A binder for the catalytic domain of this bacterial S9 prolyl oligopeptidase faced a mixed chemical problem. The site combined nonpolar side chains, which favor burial, with basic residues and exposed backbone groups, which are costly to strip of water unless given a polar partner. All structures and outcomes described here were computed predictions, and none was measured in a laboratory.

Target sequence: MPCIAVESFRWAVENNSWQSRIGTVQTAFDDAAKDSGIAQPGADFVHTFYARVAPGLDRQFDGPSMVPLIAPRPLLAINGEIDPRTPLPGLQLCADATRAAYQAAGANDKFVLRIQPATGHKVLPESLTMAREWFVRWLKP

Starting binder, a 77-residue minibinder: STPEEIDKFFEALFDAAENGEVNDKEIAERILKLLEKLHKKGELSIVDGAFIAYVASSFDLGPYTLIIYDKVEELLN

Co-folded model of the target and the binder:
């Protein structure tokens, strides 16, 4: 079961905060830029790249559109406050839309977001404990 | 205990990743070895398998994440 990213790809591109997320597919991105003759890719090329490899990712398939559709299934999201891959404003846009959907479904206790203070791209020990308790709660009969 | 072993494993792995000491392939390989180790010992519960898969996804390992998911399903079935 893949973990769904609580983030906004659109926000990140529009606010020059896409570089760390693109870093997770850097080779493919660099190859695409070279094939397109672009030496210094910017936000316009990032949009082109996403449109090519994941059409709609920054629109109807962006986090704020997709993550709310998980409701009412149990969802735990753990993010670092300063993780450059998930800039906080885009994370919050996604979280707000998701919370609204869980509220509308009467399932407020099934969506939990843990934003780890002053933490980058890692999961702290206390968040590991939280995740284990989450799975014990929802997976054991 | 098994939960303590898993938690210490991930704490060390996140630190190594943060320090640039391992790449995505090496991260995935270490997680796969943990799964095999626990399975051989008869200590890989459904809850622990799900937990390991969940935490593995937070590393952003691209295609390696799917390999880890497949391994968890294999070992629990």
């Amino acid at each position: 079961m893949p973990c769904i990213a609580v983030e906004s790809f659109r926000w990140a591109v529009e606010n020059n905060s896409w570089q760390s997320r693109i870093g997770t597919v850097q080779t493919a991105f660099d190859d695409a830029a070279k094939d397109s003759g672009i030496a210094q890719p910017g936000a316009d090329f990032v949009h082109t790249f996403y449109a090519r490899v994941a059409p709609g990712l920054d629109r109807q398939f962006d986090g704020p559109s997709m993550v709310p559709l998980i409701a009412p299934r149990p969802l735990l999201a753990i993010n670092g406050e300063i993780d450059p891959r998930t800039p906080l404003p885009g994370l919050q846009l996604c979280a707000d839309a998701t919370r609204a959907a869980y509220q509308a479904a009467g399932a407020n206790d099934k969506f939990v977001l843990r934003i780890q203070p002053a933490t980058g791209h890692k999961v702290l020990p206390e968040s590991l404990t939280m995740a284990r308790e989450w799975f014990v709660r929802w997976l054991k009969p | 205990s098994t939960p303590e072993e898993i938690d210490k494993f991930f704490e060390a792995l996140f630190d190594a990743a943060e320090n640039g000491e391992v790449n995505d392939k090496e991260i995935a390989e270490r997680i796969l070895k943990l799964l095999e180790k626990l399975h051989k010992k008869g200590e890989l519960s459904i809850v622990d398998g799900a937990f390991i898969a969940y935490v593995a996804s937070s590393f952003d390992l691209g295609p390696y994440t799917l390999i880890i998911y497949d391994k968890v399903e294999e070992l629990l079935n």

The binder's third helix lay across the target's L76, I78, L128, A131 and F135, while acidic binder residues paired with the target's R21, R85, K122 and R132. Each design added substitutions to the best design so far, initially this starting sequence.

According to the model, F14W with Y54M likely diminished binding greatly. Binder F14 had rested on target K122 and V123, while binder Y54 had packed against target L76, I78, A131 and F135 and hydrogen-bonded to the L76 backbone. Methionine offers neither ring nor hydroxyl, and tryptophan needs more room. No reliable complex emerged, and either change could have been responsible.

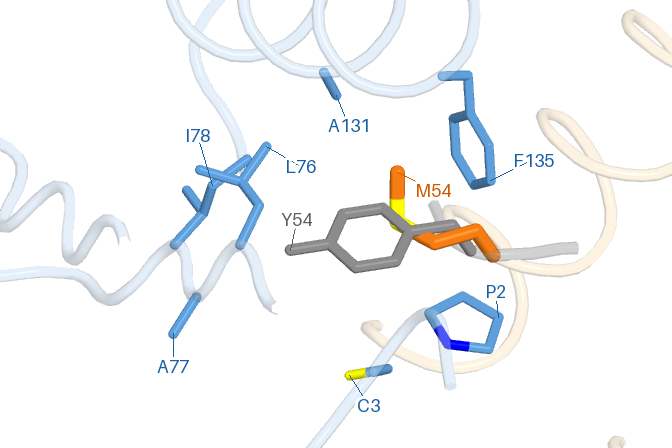
Y54M near target L76, I78, A131 and F135, with the old side chain gray, the new one orange and target residues blue. Dashes in these pictures mark polar contacts in a single prediction; some don't hold up in repeat predictions, and the text doesn't count them.

Engineered into the starting design, P3Y and I6Y were predicted to loosen binding. Binder residue 3 still touched target R132 but lost its backbone hydrogen bond to it, and residue 6 remained peripheral. The binder shifted and shed contacts with target P125 and H121, suggesting that the two large rings were poorly accommodated.

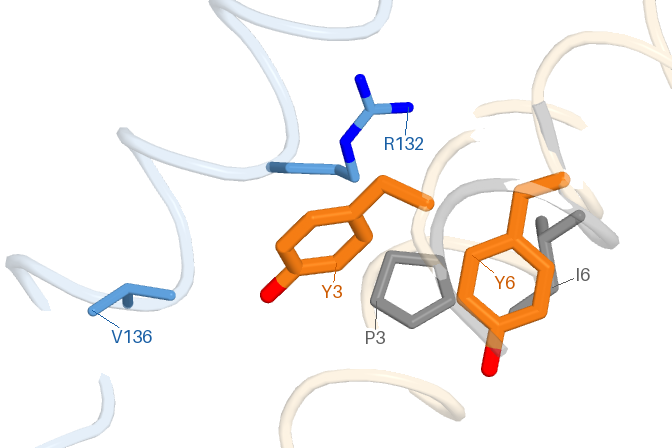
P3Y and I6Y near target R132 and V136.

In this binder, V47M with F51D sharply reduced predicted binding, leaving no credible pose. Binder V47 had only grazed the target, whereas binder F51 had sat against target L128, A131 and R132. Burying a carboxylate there was probably costly despite the nearby arginine, although the methionine was not tested separately.

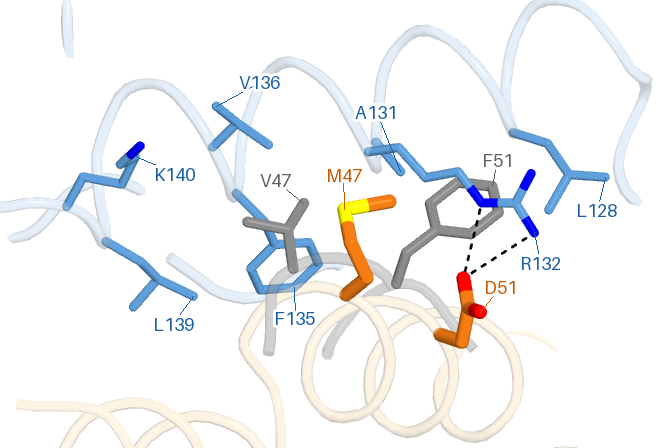
F51D and V47M near target L128, A131, R132, F135 and V136.

The model indicated that D48Y with Y54K likely weakened binding severely, and it could not place the binder with confidence. The first substitution removed a salt bridge to target R132. The second put a flexible, charged chain where a ring had covered the nonpolar patch around target F135, a plausible chemical mismatch.

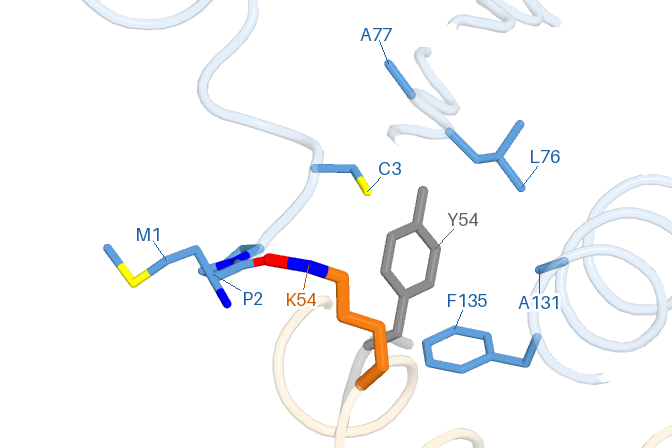
Y54K near target C3, L76, A131 and F135.

Introduced together, E18W and Y69M were expected to loosen binding drastically. Binder E18 had formed a salt bridge with target K122, and binder Y69 had touched target M1. With no dependable pose to inspect, the loss of these outlying contacts did not clearly explain so large an effect.

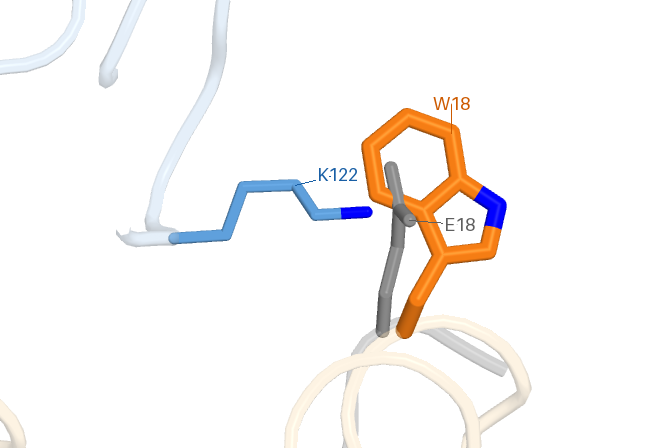
E18W near target K122, with the variant overlaid on the earlier design's pose.

In the same background, E18D with F51Y greatly reduced modelled binding, and no convincing complex formed. Aspartate kept its charge but had less reach toward target K122. Tyrosine added a hydroxyl beside target L128 and A131, where it may have lacked both room and a partner.

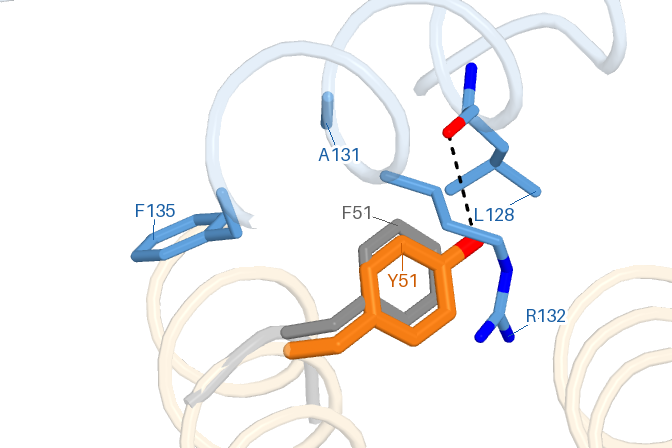
F51Y near target L128, A131, R132 and F135.

By the model's account, Y54V with F59T likely diminished binding greatly, and the pose became uncertain. Valine was probably too short to span the patch from target L76 to F135. Binder F59 had bonded to target H121 through its backbone, which threonine retains, but two β-branched residues may also have unsettled the helix.

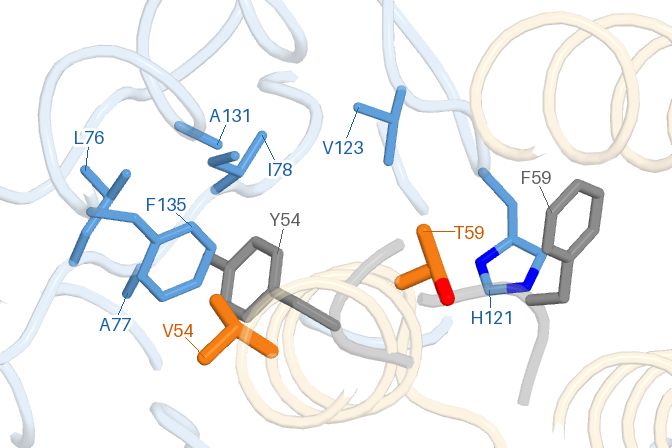
Y54V and F59T near target L76, I78, H121, V123 and F135.

Built into the starting design, D15N and D60N were predicted to loosen binding severely, with no trustworthy pose. Binder D15 had paired with target K122, and binder D60 with target R21 and R85. Because asparagine keeps the size of aspartate without its charge, at least one of these ionic pairings appeared to matter.

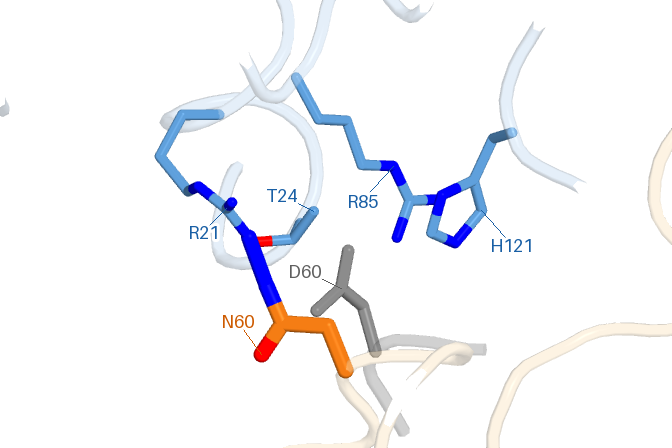
D60N near target R21, T24, R85 and H121.

In this binder, E26Q with F51L boosted predicted binding, and both were carried forward. Binder residue 26 made no persistent target contact in either form. Leucine at 51 kept target A131 and R132 but released L128, and binder V47 settled onto target V136, while some contacts with target P125, H121 and R132 faded. A smaller nonpolar residue may have seated the helix better, though an indirect effect of E26Q could not be excluded.

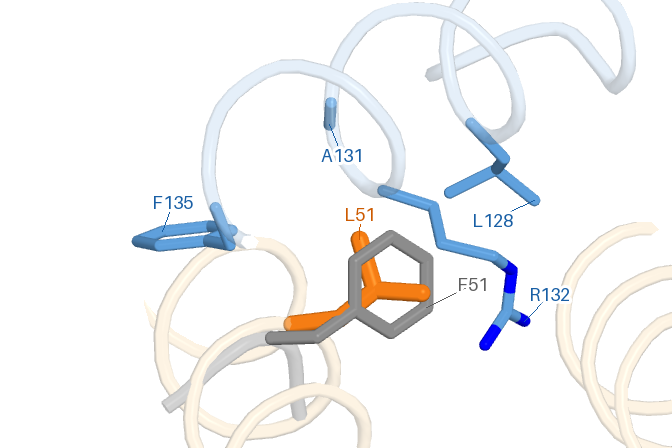
F51L near target L128, A131, R132 and F135.

From the model's view, P3E with D48T likely had little effect on binding, and the pair was not kept. Threonine at binder position 48 gave up the salt bridge to target R132, while residue 3 gained a backbone hydrogen bond to that arginine. The changes may have offset each other, or the bridge may have been dispensable.

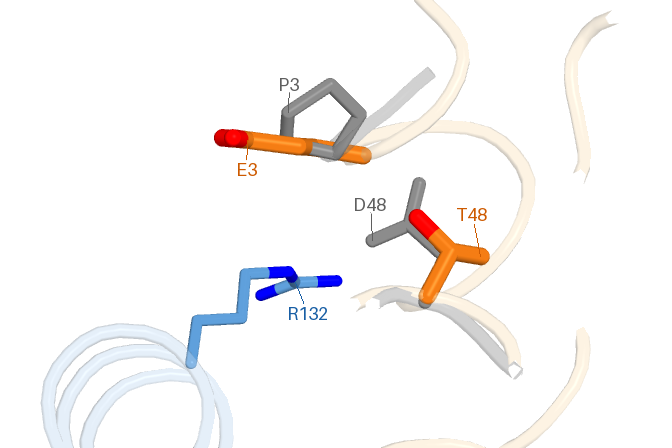
P3E and D48T near target R132.

Engineered into the best design so far, D7N and E11Q were predicted to tighten binding, and both were retained. Binder D7, by then resting on target L128, reached P125 as well once it became asparagine. Binder E11 had hardly met target P125, whereas glutamine packed against it and hydrogen-bonded to the target's V123 backbone. Neutral amides probably suited this uncharged stretch, being easier to bury and able to donate hydrogen bonds. The gain came despite the loss of binder E18's salt bridge to target K122.

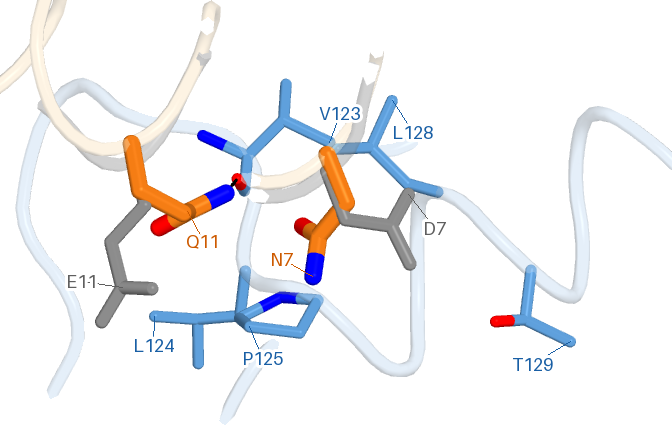
D7N and E11Q near target V123, L124, P125 and L128.

In this background, Y54R with Y69W strongly reduced computed binding. Arginine at binder position 54 kept only target F135, losing I78, A131 and the hydrogen bond to L76. Tryptophan at 69 merely exchanged target P2 for M1, so the poorly filled nonpolar patch was the likelier cause.

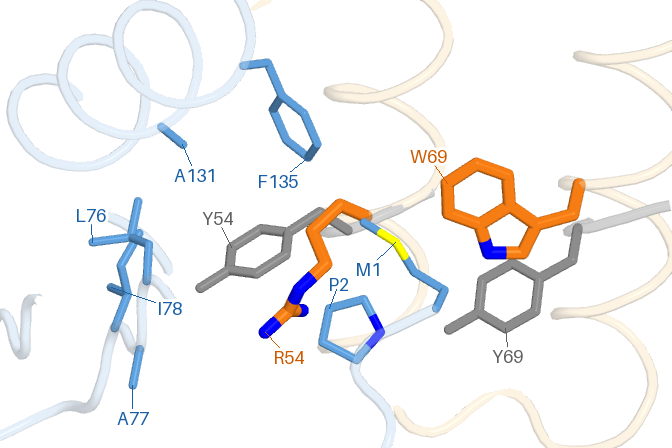
Y54R and Y69W near target M1, P2, L76, I78, A131 and F135.

The model suggested that V47Q with S58A likely diminished binding greatly. Glutamine kept the valine's contacts with target F135 and V136 and added a hydrogen bond to the L139 backbone, while alanine preserved the backbone bond to target H121. The binder shifted and its N7 left target P125, but the contacts did not account for so large a decline.

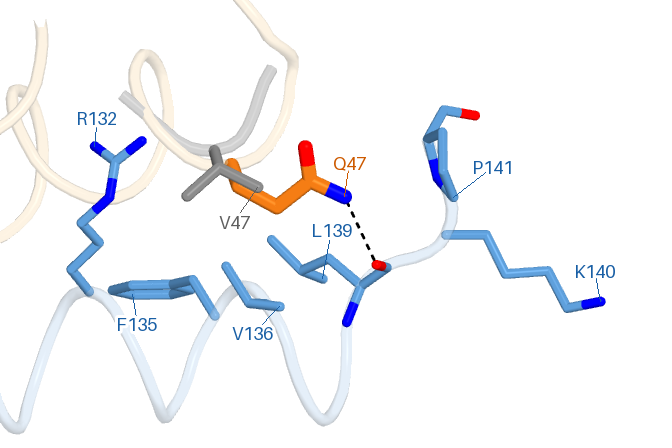
V47Q near target F135, V136 and L139.

Added to the best design so far, I46V and L51N were expected to loosen binding drastically, leaving no reliable pose. Binder I46 had only brushed target L139, whereas binder L51 had packed against target A131 and R132. Asparagine is close to leucine in size, so polarity at 51 was the more probable fault, as with aspartate and tyrosine earlier.

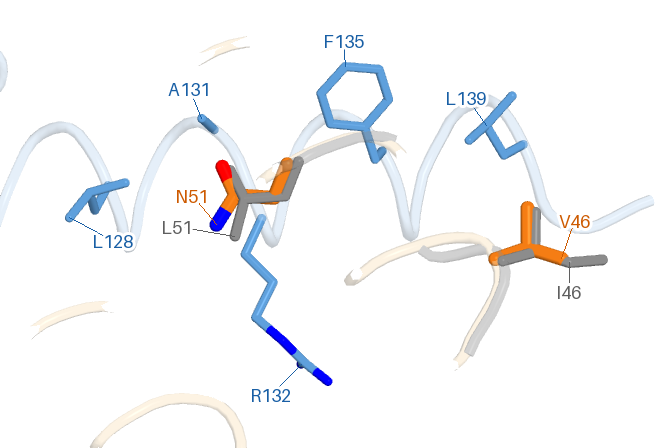
L51N and I46V near target L128, A131, R132, F135 and L139, with the variant overlaid on the earlier design's pose.

In this binder, I46K with Y69K boosted modelled binding, and the pair was adopted. Lysine at 46 lay along target L139 and hydrogen-bonded to the backbone of target K140 and P141, beyond the isoleucine's reach. Lysine at 69 gave up its contact with target P2. The gain therefore probably arose at 46, where a long chain with an amine tip suited the end of the target chain.

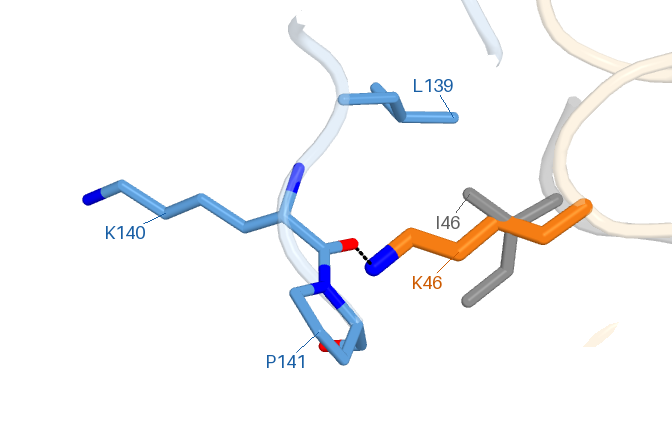
I46K near target L139, K140 and P141.

According to the model, P3E with Y54F likely diminished binding. Glutamate gained a salt bridge to target R132, and phenylalanine still covered target I78, A131 and F135. Without the hydroxyl, however, the hydrogen bond to target L76 and the contact with target C3 disappeared, and binder N7 left target P125 and L128.

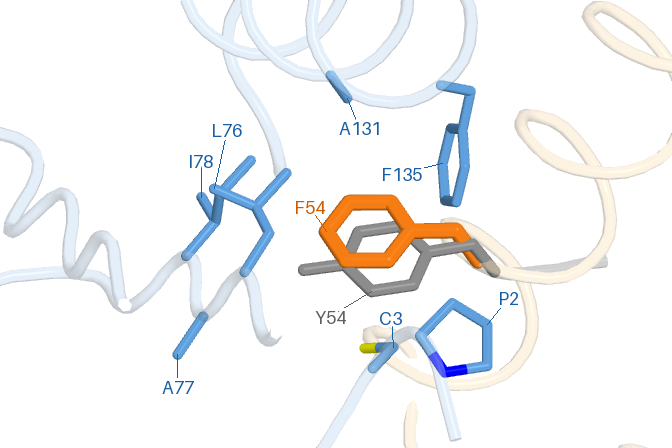
Y54F near target C3, L76, I78, A131 and F135.

Engineered into the best design so far, D48S and Y54F were predicted to loosen binding. Serine lost the salt bridge to target R132, and phenylalanine again lost the bond to target L76. Since P3E and a small neutral residue at 48 had earlier been tolerated together, these two declines pointed to the missing hydroxyl, although Y54F was never tested alone.

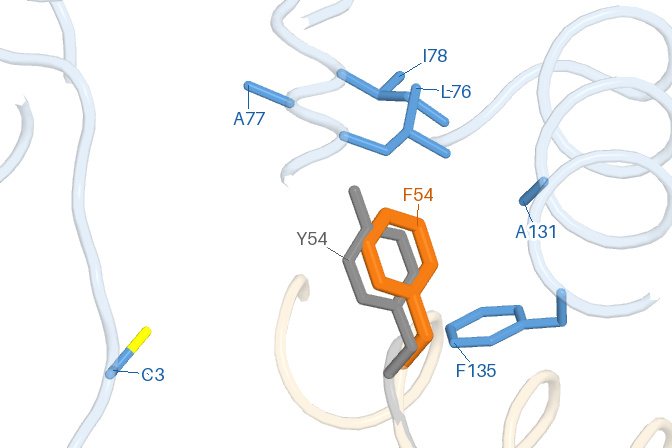
Y54F beside target C3, L76, A77, I78, A131 and F135.

In this binder, D48P with D60S severely reduced predicted binding, and no confident complex remained. Proline removed the bridge to target R132 and could have distorted the binder's third helix. Serine removed the charge that had engaged target R21 and R85, as asparagine had done before.

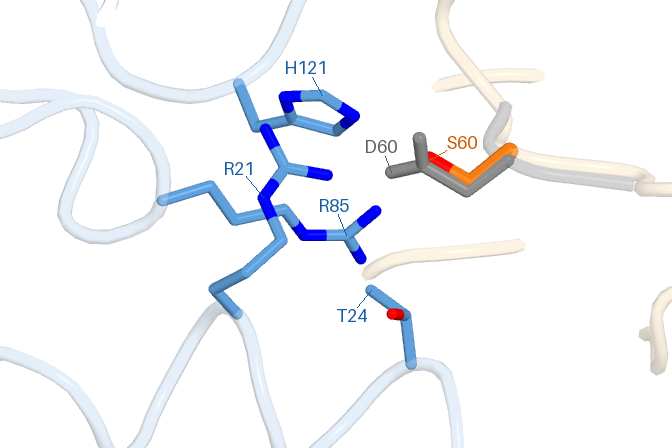
D60S near target R21, T24, R85 and H121, with the variant overlaid on the earlier design's pose.

The best design overall carried D7N, E11Q, E26Q, I46K, F51L and Y69K. It had a confidently modelled interface and was predicted to bind far better than the starting design.

Final sequence: STPEEINKFFQALFDAAENGEVNDKQIAERILKLLEKLHKKGELSKVDGALIAYVASSFDLGPYTLIIKDKVEELLN

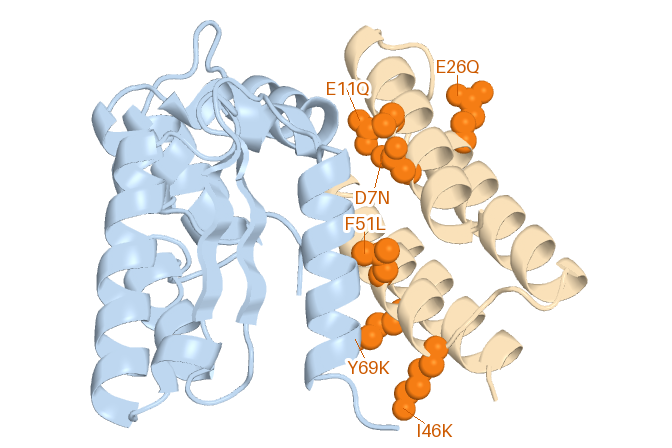
The whole final complex, with the target pale blue, the binder pale orange and side chains that differ from the start as orange spheres.

Because substitutions came in pairs, the preferences of single positions remained inferences. The predictions favored a core on the binder's third helix: tyrosine at 54, its ring on target I78, A131 and F135 and its hydroxyl on the L76 backbone, and leucine at 51 against target A131 and R132, flanked by the small nonpolar V47, A50 and V55. Around this core they favored neutral amides at binder positions 7 and 11 near target V123, P125 and L128, lysine at 46 for the backbone of target K140 and P141, and aspartate at 60 for target R21 and R85. Binder F14 and S58 stayed in place along the target's H121 to V123 loop, while the salt bridge from binder D48 seemed more negotiable. The predictions argued against replacing the tyrosine at 54, placing polar groups at 51, neutralizing 60, crowding 3 and 6 with rings, or putting proline within the interface helix.